Researcher: The target is the DnrO protein from Nitrobacteraceae, with this sequence: MPLISLRTLTIAVLGFIMSSPGFAAESHSHSGTSAPVQLQLDHGKKWQTDHALRRGMSEIHTVMEKSLPVIHEKAFTSAQYEAVAEHIQKQIDYVVGNCKLPEEADQQLHLVLEQIIDGVADMKADTGRDRGAEKIVTALGQYREYFEPAGW

The starting minibinder is: NLTAAEQISERLLAELEALIAQADRMTDPAAKLEVIAEAVEVLFELVRRNRQNEQYMRRPEVLFYNILALLPKAYREGLFQEYQARKAAN

Backbone model:
Amino acid sequence: MPLISLRTLTIAVLGFIMSSPGFAAESHSHSGTSAPVQLQLDHGKKWQTDHALRRGMSEIHTVMEKSLPVIHEKAFTSAQYEAVAEHIQKQIDYVVGNCKLPEEADQQLHLVLEQIIDGVADMKADTGRDRGAEKIVTALGQYREYFEPAGW
Amino acid sequence: NLTAAEQISERLLAELEALIAQADRMTDPAAKLEVIAEAVEVLFELVRRNRQNEQYMRRPEVLFYNILALLPKAYREGLFQEYQARKAAN
């Protein structure tokens, strides 16, 4: 890119990103054991959802529900993992592009989406694809527990 | 009819899409991170220009999540926090 020194700007931006504590990194335990950042309810109630969020999350749930028996039997191929991962990525794009939540709910949804993104990356990896599927199942369970209605 | 400001934002969005596509095709981790850093700079300029327009911001936000998917896990939380801060700045 001719307009900006890539070396100078690349180092500054990546350095800033790496030095910025994530929300999870700022939540500390005094015992020396780090507790993961947990989702929160909306003052004791599940967060409300809109149509786009429900549709995208239901599609992810459906493809996982169909795939898990074959995954558990160790019969899911690399090509099948990649196809499922691509489908889920399209649903993430759909949710983000169409979902309208208040900022507090959006921050909670991000915690779910990050786990799904991690699971998608694992499903595309050379090893540990089944653990990627388990991450997505765990994230779907958290969505159901904290958002209403889930649709399953 | 796009205004001059809207034309600039459309060009930045197209550039961001191109940078993400470029990074997605790369296999060298260091070179890939340099392209991603450039994409982040373009993203933050889009956010700065458009954060008051909630409807428009859905477009850059999809691309932000595409960047997260390309990043090593260690960078994701920091980028998310910085993105949210820039979106909220007035």
């Amino acid at each position: 890119m001719p307009l900006i020194s890539l070396r100078t700007l690349t180092i500054a931006v990546l350095g800033f990103i790496m030095s910025s504590p994530g929300f999870a990194a700022e939540s500390h335990s005094h015992s020396g054991t780090s507790a993961p950042v947990q989702l929160q309810l909306d003052h004791g109630k599940k967060w409300q959802t809109d149509h786009a969020l429900r549709r995208g999350m239901s599609e992810i749930h459906t493809v996982m529900e169909k795939s898990l028996p074959v995954i558990h039997e160790k019969a899911f191929t690399s090509a099948q993992y990649e196809a499922v991962a691509e489908h889920i990525q399209k649903q993430i794009d759909y949710v983000v592009g169409n979902c309208k939540l208040p900022e507090e709910a959006d921050q909670q949804l991000h915690l779910v989406l990050e786990q799904i993104i991690d699971g998608v990356a694992d499903m595309k990896a050379d090893t540990g694809r089944d653990r990627g599927a388990e991450k997505i199942v765990t994230a779907l369970g958290q969505y159901r527990e904290y958002f209403e209605p889930a649709g399953w | 009819n796009l205004t001059a400001a809207e034309q600039i934002s459309e060009r930045l969005l197209a550039e961001l899409e191109a940078l993400i596509a470029q990074a997605d095709r790369m296999t060298d981790p260091a070179a890939k991170l340099e392209v991603i850093a450039e994409a982040v700079e373009v993203l933050f300029e889009l956010v700065r220009r458009n954060r008051q327009n909630e409807q428009y911001m859905r477009r850059p936000e999809v691309l932000f999540y595409n960047i997260l998917a390309l990043l090593p896990k260690a960078y994701r939380e920091g980028l998310f926090q910085e993105y949210q801060a820039r979106k909220a700045a007035n």

Modeller: The structures and binding effects described here, however plausible, are predictions rather than measurements.

Researcher: Does the binder edit Y65F improve complementarity with the target?

Modeller: No, predicted binding is about unchanged, so the start remains the incumbent. Tyr65, on binder helix 3, rests against target Val96, Leu113 and Ile117 and hydrogen-bonds to His110. Phenylalanine loses that bond but touches all of these plus target Ile92, while binder Glu61 now bonds to the histidine. The hydroxyl seems dispensable as long as the ring stays.

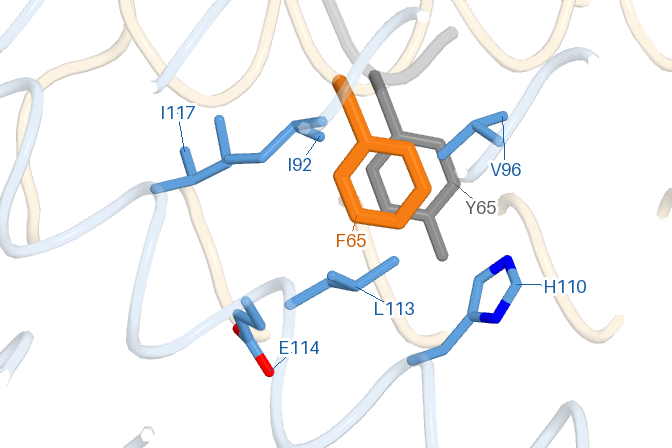
Y65F, with the old side chain in gray, the new in orange, and target residues including Val96, His110, Leu113 and Ile117 in blue. Only one of the repeated predictions is pictured each time, with dashes for its possible hydrogen bonds; some don't hold up in repeat predictions, and the text doesn't count them.

Researcher: What's the effect of Y65I on binding?

Modeller: Negative, and strongly so in the prediction. No reliable bound arrangement emerges, and the edit is dropped. Isoleucine is hydrophobic too, but it is short and branched, and probably cannot span the patch that the flat ring covers.

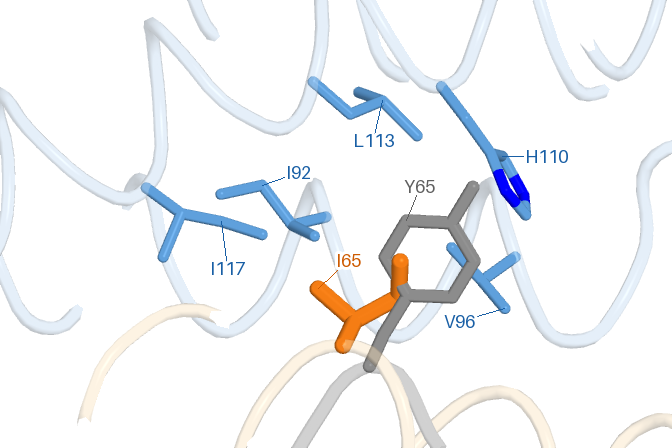
Y65I, with target Ile92, Val96, His110, Leu113 and Ile117.

Researcher: Is K73H/G78S bad news for binding?

Modeller: Neither good nor bad, as modelled, so the incumbent stays. On binder helix 4, Lys73 forms a salt bridge with target Asp118 but lies near the target's positive Lys135. Histidine swaps the bridge for a hydrogen bond and removes that repulsion, which may even out. Binder Ser78, like the glycine, only grazes target Ile17. The binder also shifts, parting its Ala37 and Leu79 from target Leu14 and Ile17.

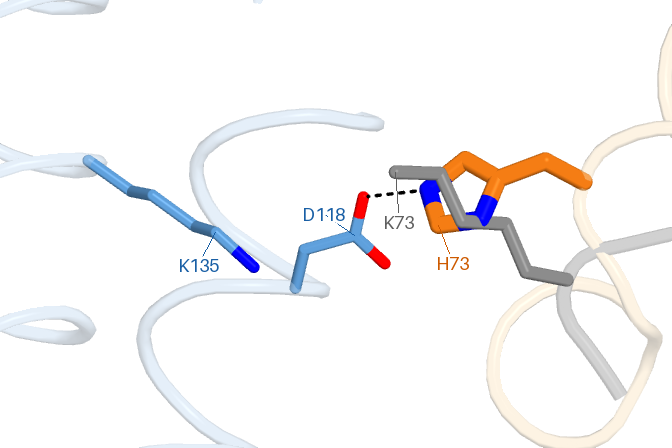
K73H, with target Asp118 and Lys135.

Researcher: Is the Y75M candidate worth pursuing?

Modeller: Yes, it is predicted to bind better and becomes the incumbent. Tyr75, on binder helix 4, lies against target Leu14, Ile17 and Met18, whereas methionine keeps only Ile17. A flexible, nonpolar side chain may suit this greasy helix better than a rigid ring with a polar tip, but the contacts alone don't explain the gain.

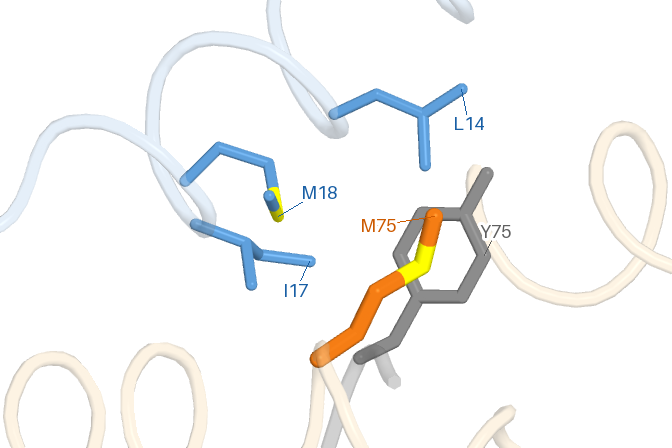
Y75M, with target Leu14, Ile17 and Met18.

Researcher: Does R76S give better affinity than the incumbent has?

Modeller: No, far poorer predicted affinity, with no dependable placement on the target. Arg76, on binder helix 4, leans on target Glu114 and forms a salt bridge with Asp118. Serine has neither the charge nor the reach for that acidic pair, which likely explains the loss. Arginine stays.

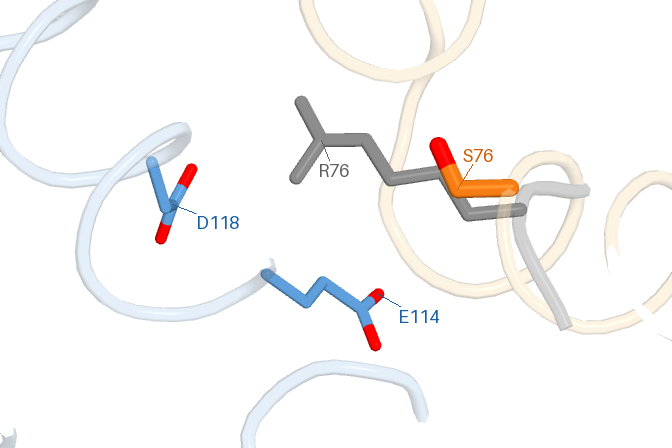
R76S laid onto the incumbent's pose, with target Glu114 and Asp118.

Researcher: Report the expected outcome of L68Q relative to the incumbent.

Modeller: Likely much impaired, so it is set aside. Both side chains, on binder helix 3, only brush target His110. Elsewhere, binder Glu41 gains a hydrogen bond to target Thr10, while binder Glu34 and Val40 lose touch with target Thr10 and Val13. Leucine may support the binder's own helix packing, though its direct contact doesn't account for so large a drop.

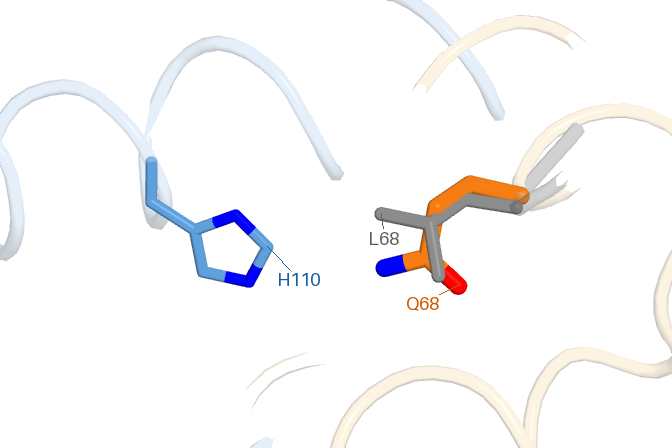
L68Q, with target His110.

Researcher: Does A4P/E38Q improve the fit to the target?

Modeller: Computed binding improves, and both edits carry forward. Position 4, on binder helix 1, has no lasting target contact before or after. On helix 2, Glu38 has none in the incumbent, and Gln38 just skims target Thr10. Proline might settle the start of its helix, or shedding a charge might help, but the contacts say little and neither edit can be credited alone.

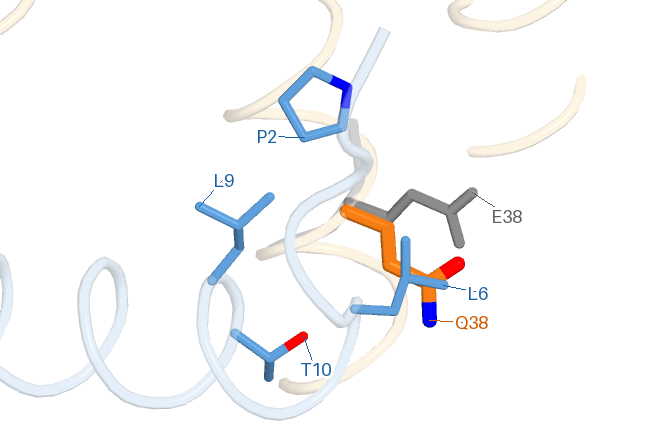
E38Q, with target Pro2, Leu6, Leu9 and Thr10.

Researcher: What does F80Y do to binding?

Modeller: Positive, by prediction, making this the incumbent. Either ring, on binder helix 4, sits against target His110, and binder Tyr65 now packs against that histidine too. The added hydroxyl makes no evident hydrogen bond to the target, so the benefit may come from a snugger fit around the histidine.

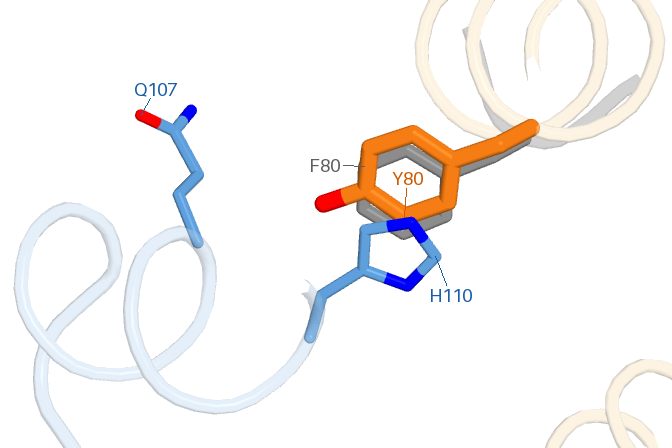
F80Y, with target Gln107 and His110.

Researcher: Is E41Q bad news for binding?

Modeller: No, the prediction is good news, and the edit is kept. Glu41, on binder helix 2, touches target Leu6, Leu9 and Thr10 and hydrogen-bonds to that threonine's side chain and backbone. Glutamine holds none of these steadily. Meanwhile, binder Lys73 gains a salt bridge with target Glu114 and is no longer close to Lys135. Better charge pairing there, or removing a charge from beside the leucines, may outweigh the lost contacts.

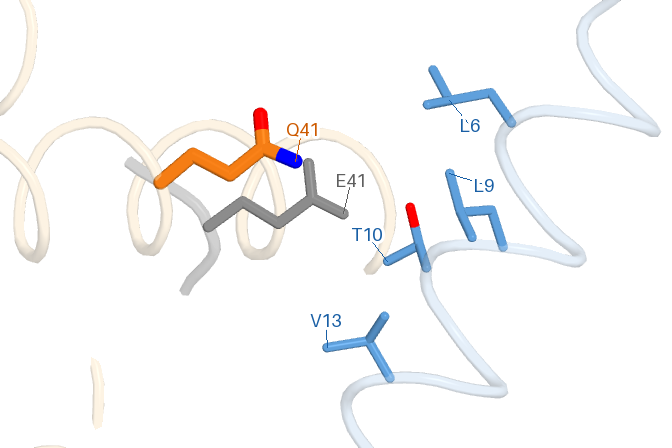
E41Q, with target Leu6, Leu9, Thr10 and Val13.

Researcher: Is the R76V candidate worth pursuing?

Modeller: No, it is expected to bind far worse, and its position on the target is uncertain. The incumbent's Arg76 bridges to both target Glu114 and Asp118. Nonpolar valine fails as polar serine does, suggesting that this site needs a long, positive side chain. Arginine is retained.

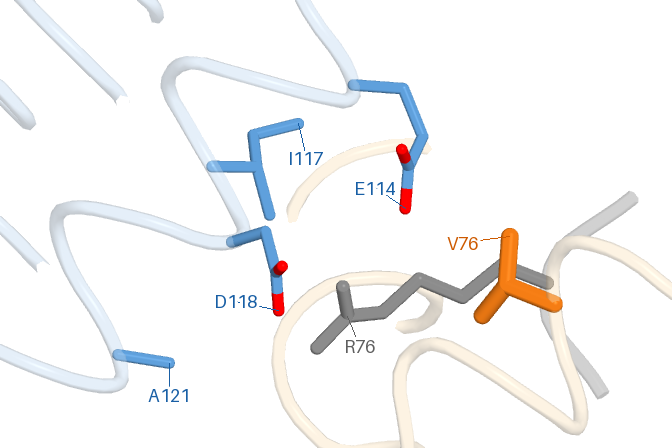
R76V laid onto the incumbent's pose, with target Glu114, Ile117, Asp118 and Ala121.

Researcher: Does Y65H/E82Q give better affinity than the incumbent has?

Modeller: No, modelled affinity is much poorer, with no convincing complex, so neither edit is kept. Binder Tyr65 covers target Val96, His110, Leu113 and Ile117, whereas Glu82 on binder helix 4 has no consistent partner. Putting a smaller, more polar ring on that largely hydrophobic patch is the likelier cause, although the two edits aren't separated.

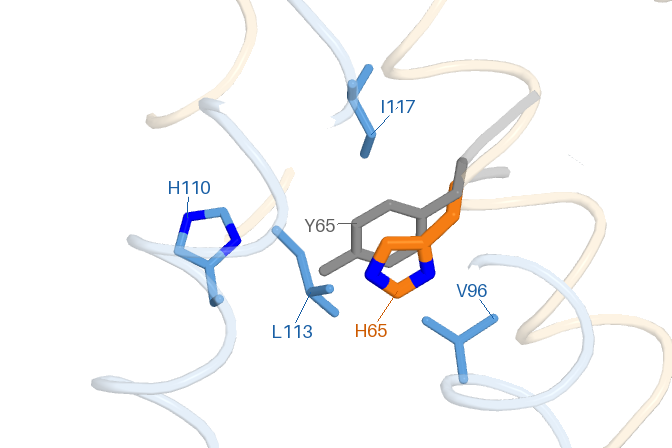
Y65H, with target Val96, His110, Leu113 and Ile117.

Researcher: Report the expected outcome of Q22E/A74E.

Modeller: Likely comparable to the incumbent, which stays. Position 22, on binder helix 1, engages the target in neither form. On helix 4, Glu74 reaches target Phe23, where alanine has no stable contact. However, binder Lys73 loses its bridge to target Glu114 and again lies near Lys135, so gain and loss may cancel.

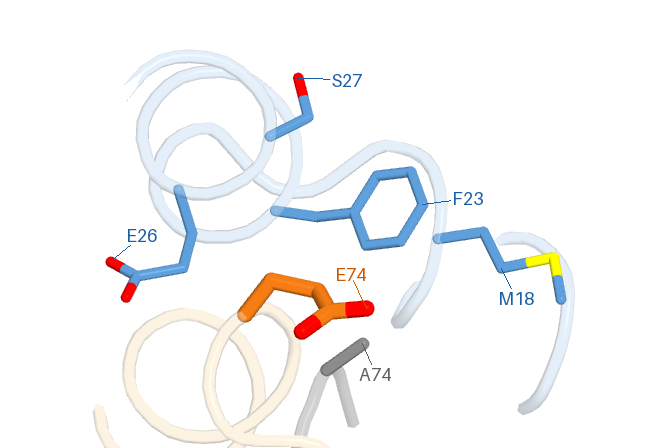
A74E, with target Met18, Phe23, Glu26 and Ser27.

Researcher: Does V62R improve complementarity at the interface?

Modeller: No, predicted binding worsens sharply, leaving no trustworthy docking. Val62, on binder helix 3, nestles against target Asp93 and Val96. The aspartate might look like a partner for arginine, but so long a side chain probably doesn't fit this close-packed spot. Valine stays.

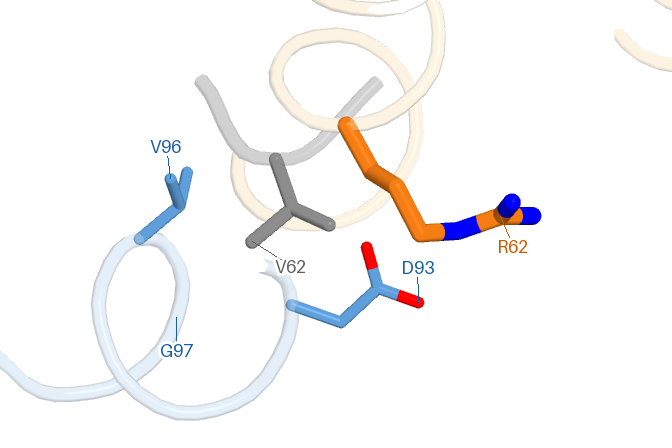
V62R, with target Asp93, Val96 and Gly97.

Researcher: What's the effect of Y65R/E77H?

Modeller: Negative, by a wide predicted margin, so the incumbent holds. No clear binding mode emerges. Glu77, on binder helix 4, only lightly meets target Phe23 and His110, while binder Tyr65 both packs against and hydrogen-bonds to that histidine. Replacing its ring with a charge beside target Val96, Leu113 and Ile117 is plausibly the main cost, though E77H may contribute.

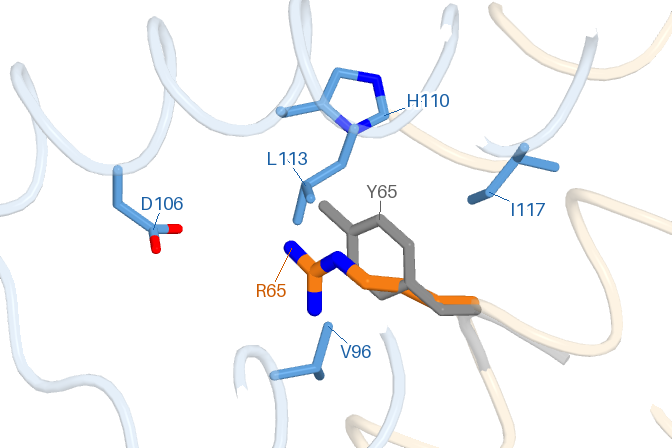
Y65R laid onto the incumbent's pose, with target Val96, Asp106, His110, Leu113 and Ile117.

Researcher: Is A30L/Y65R bad news for binding?

Modeller: Yes, very bad news in the prediction. This candidate cannot be placed with confidence and is dropped. Ala30, on binder helix 2, has no regular target contact, while binder Tyr65 again gives up its ring. Y65R never appears alone, but its failure with different companion edits points to the arginine.

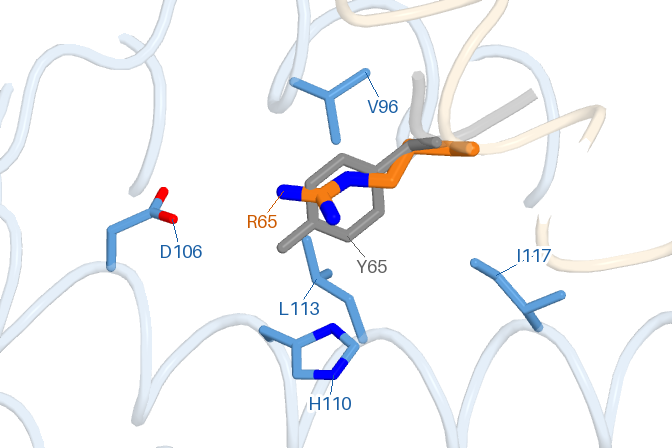
Y65R, with target Val96, Asp106, His110, Leu113 and Ile117.

Researcher: Is the K73N candidate worth pursuing?

Modeller: No, its computed binding is far worse, with no well-defined complex. Binder Lys73 pairs with target Glu114 and Asp118, and short, neutral asparagine cannot form those salt bridges. Charge may not be the whole story, since histidine is tolerated alongside G78S in the starting design. It may reach Asp118 more easily, or lysine may matter more once it also engages Glu114.

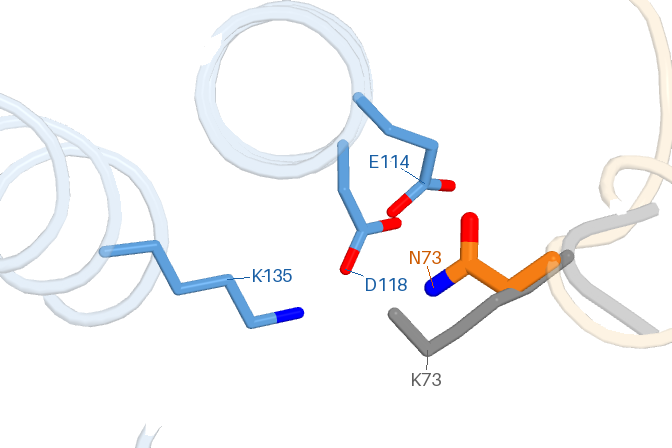
K73N laid onto the incumbent's pose, with target Glu114, Asp118 and Lys135.

Researcher: Which candidate ranks best overall?

Modeller: The one carrying A4P/E38Q/E41Q/Y75M/F80Y. Its predicted binding is far better than the start's, and its interface is modelled with confidence. Its sequence is: NLTPAEQISERLLAELEALIAQADRMTDPAAKLEVIAQAVQVLFELVRRNRQNEQYMRRPEVLFYNILALLPKAMREGLYQEYQARKAAN

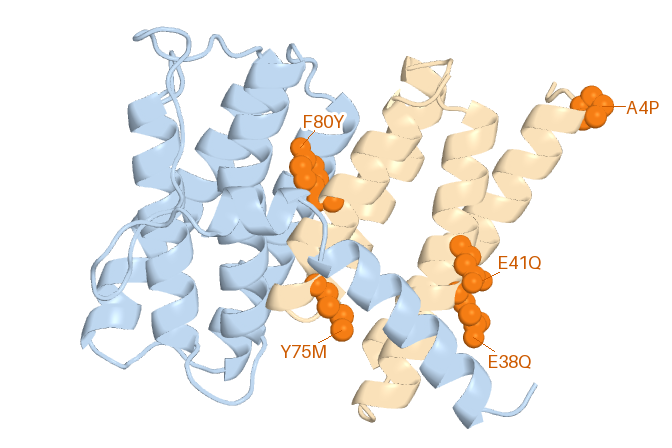
The whole final complex, with the target in pale blue, the binder in pale orange and side chains that differ from the start as orange spheres.

Researcher: What does this target want from a binder?

Modeller: The predictions favor an interface carried by binder helices 3 and 4. Position 65 needs tyrosine or phenylalanine over target Val96, His110, Leu113 and Ile117, with compact Val62 beside it on the binder. Long, positive side chains at binder positions 73 and 76 suit target Glu114 and Asp118. Tyrosine is preferred at binder position 80, against target His110, and methionine at 75, which meets target Met18 in the final complex. On binder helix 2, glutamine is favored over glutamate at 41, and possibly at 38, where the edit comes only with A4P.

They argue against isoleucine at binder position 65, and probably histidine or arginine there, as well as arginine at 62, asparagine at 73 and short, neutral residues at 76. They also favor keeping binder Leu68 over glutamine, even though it scarcely meets the target.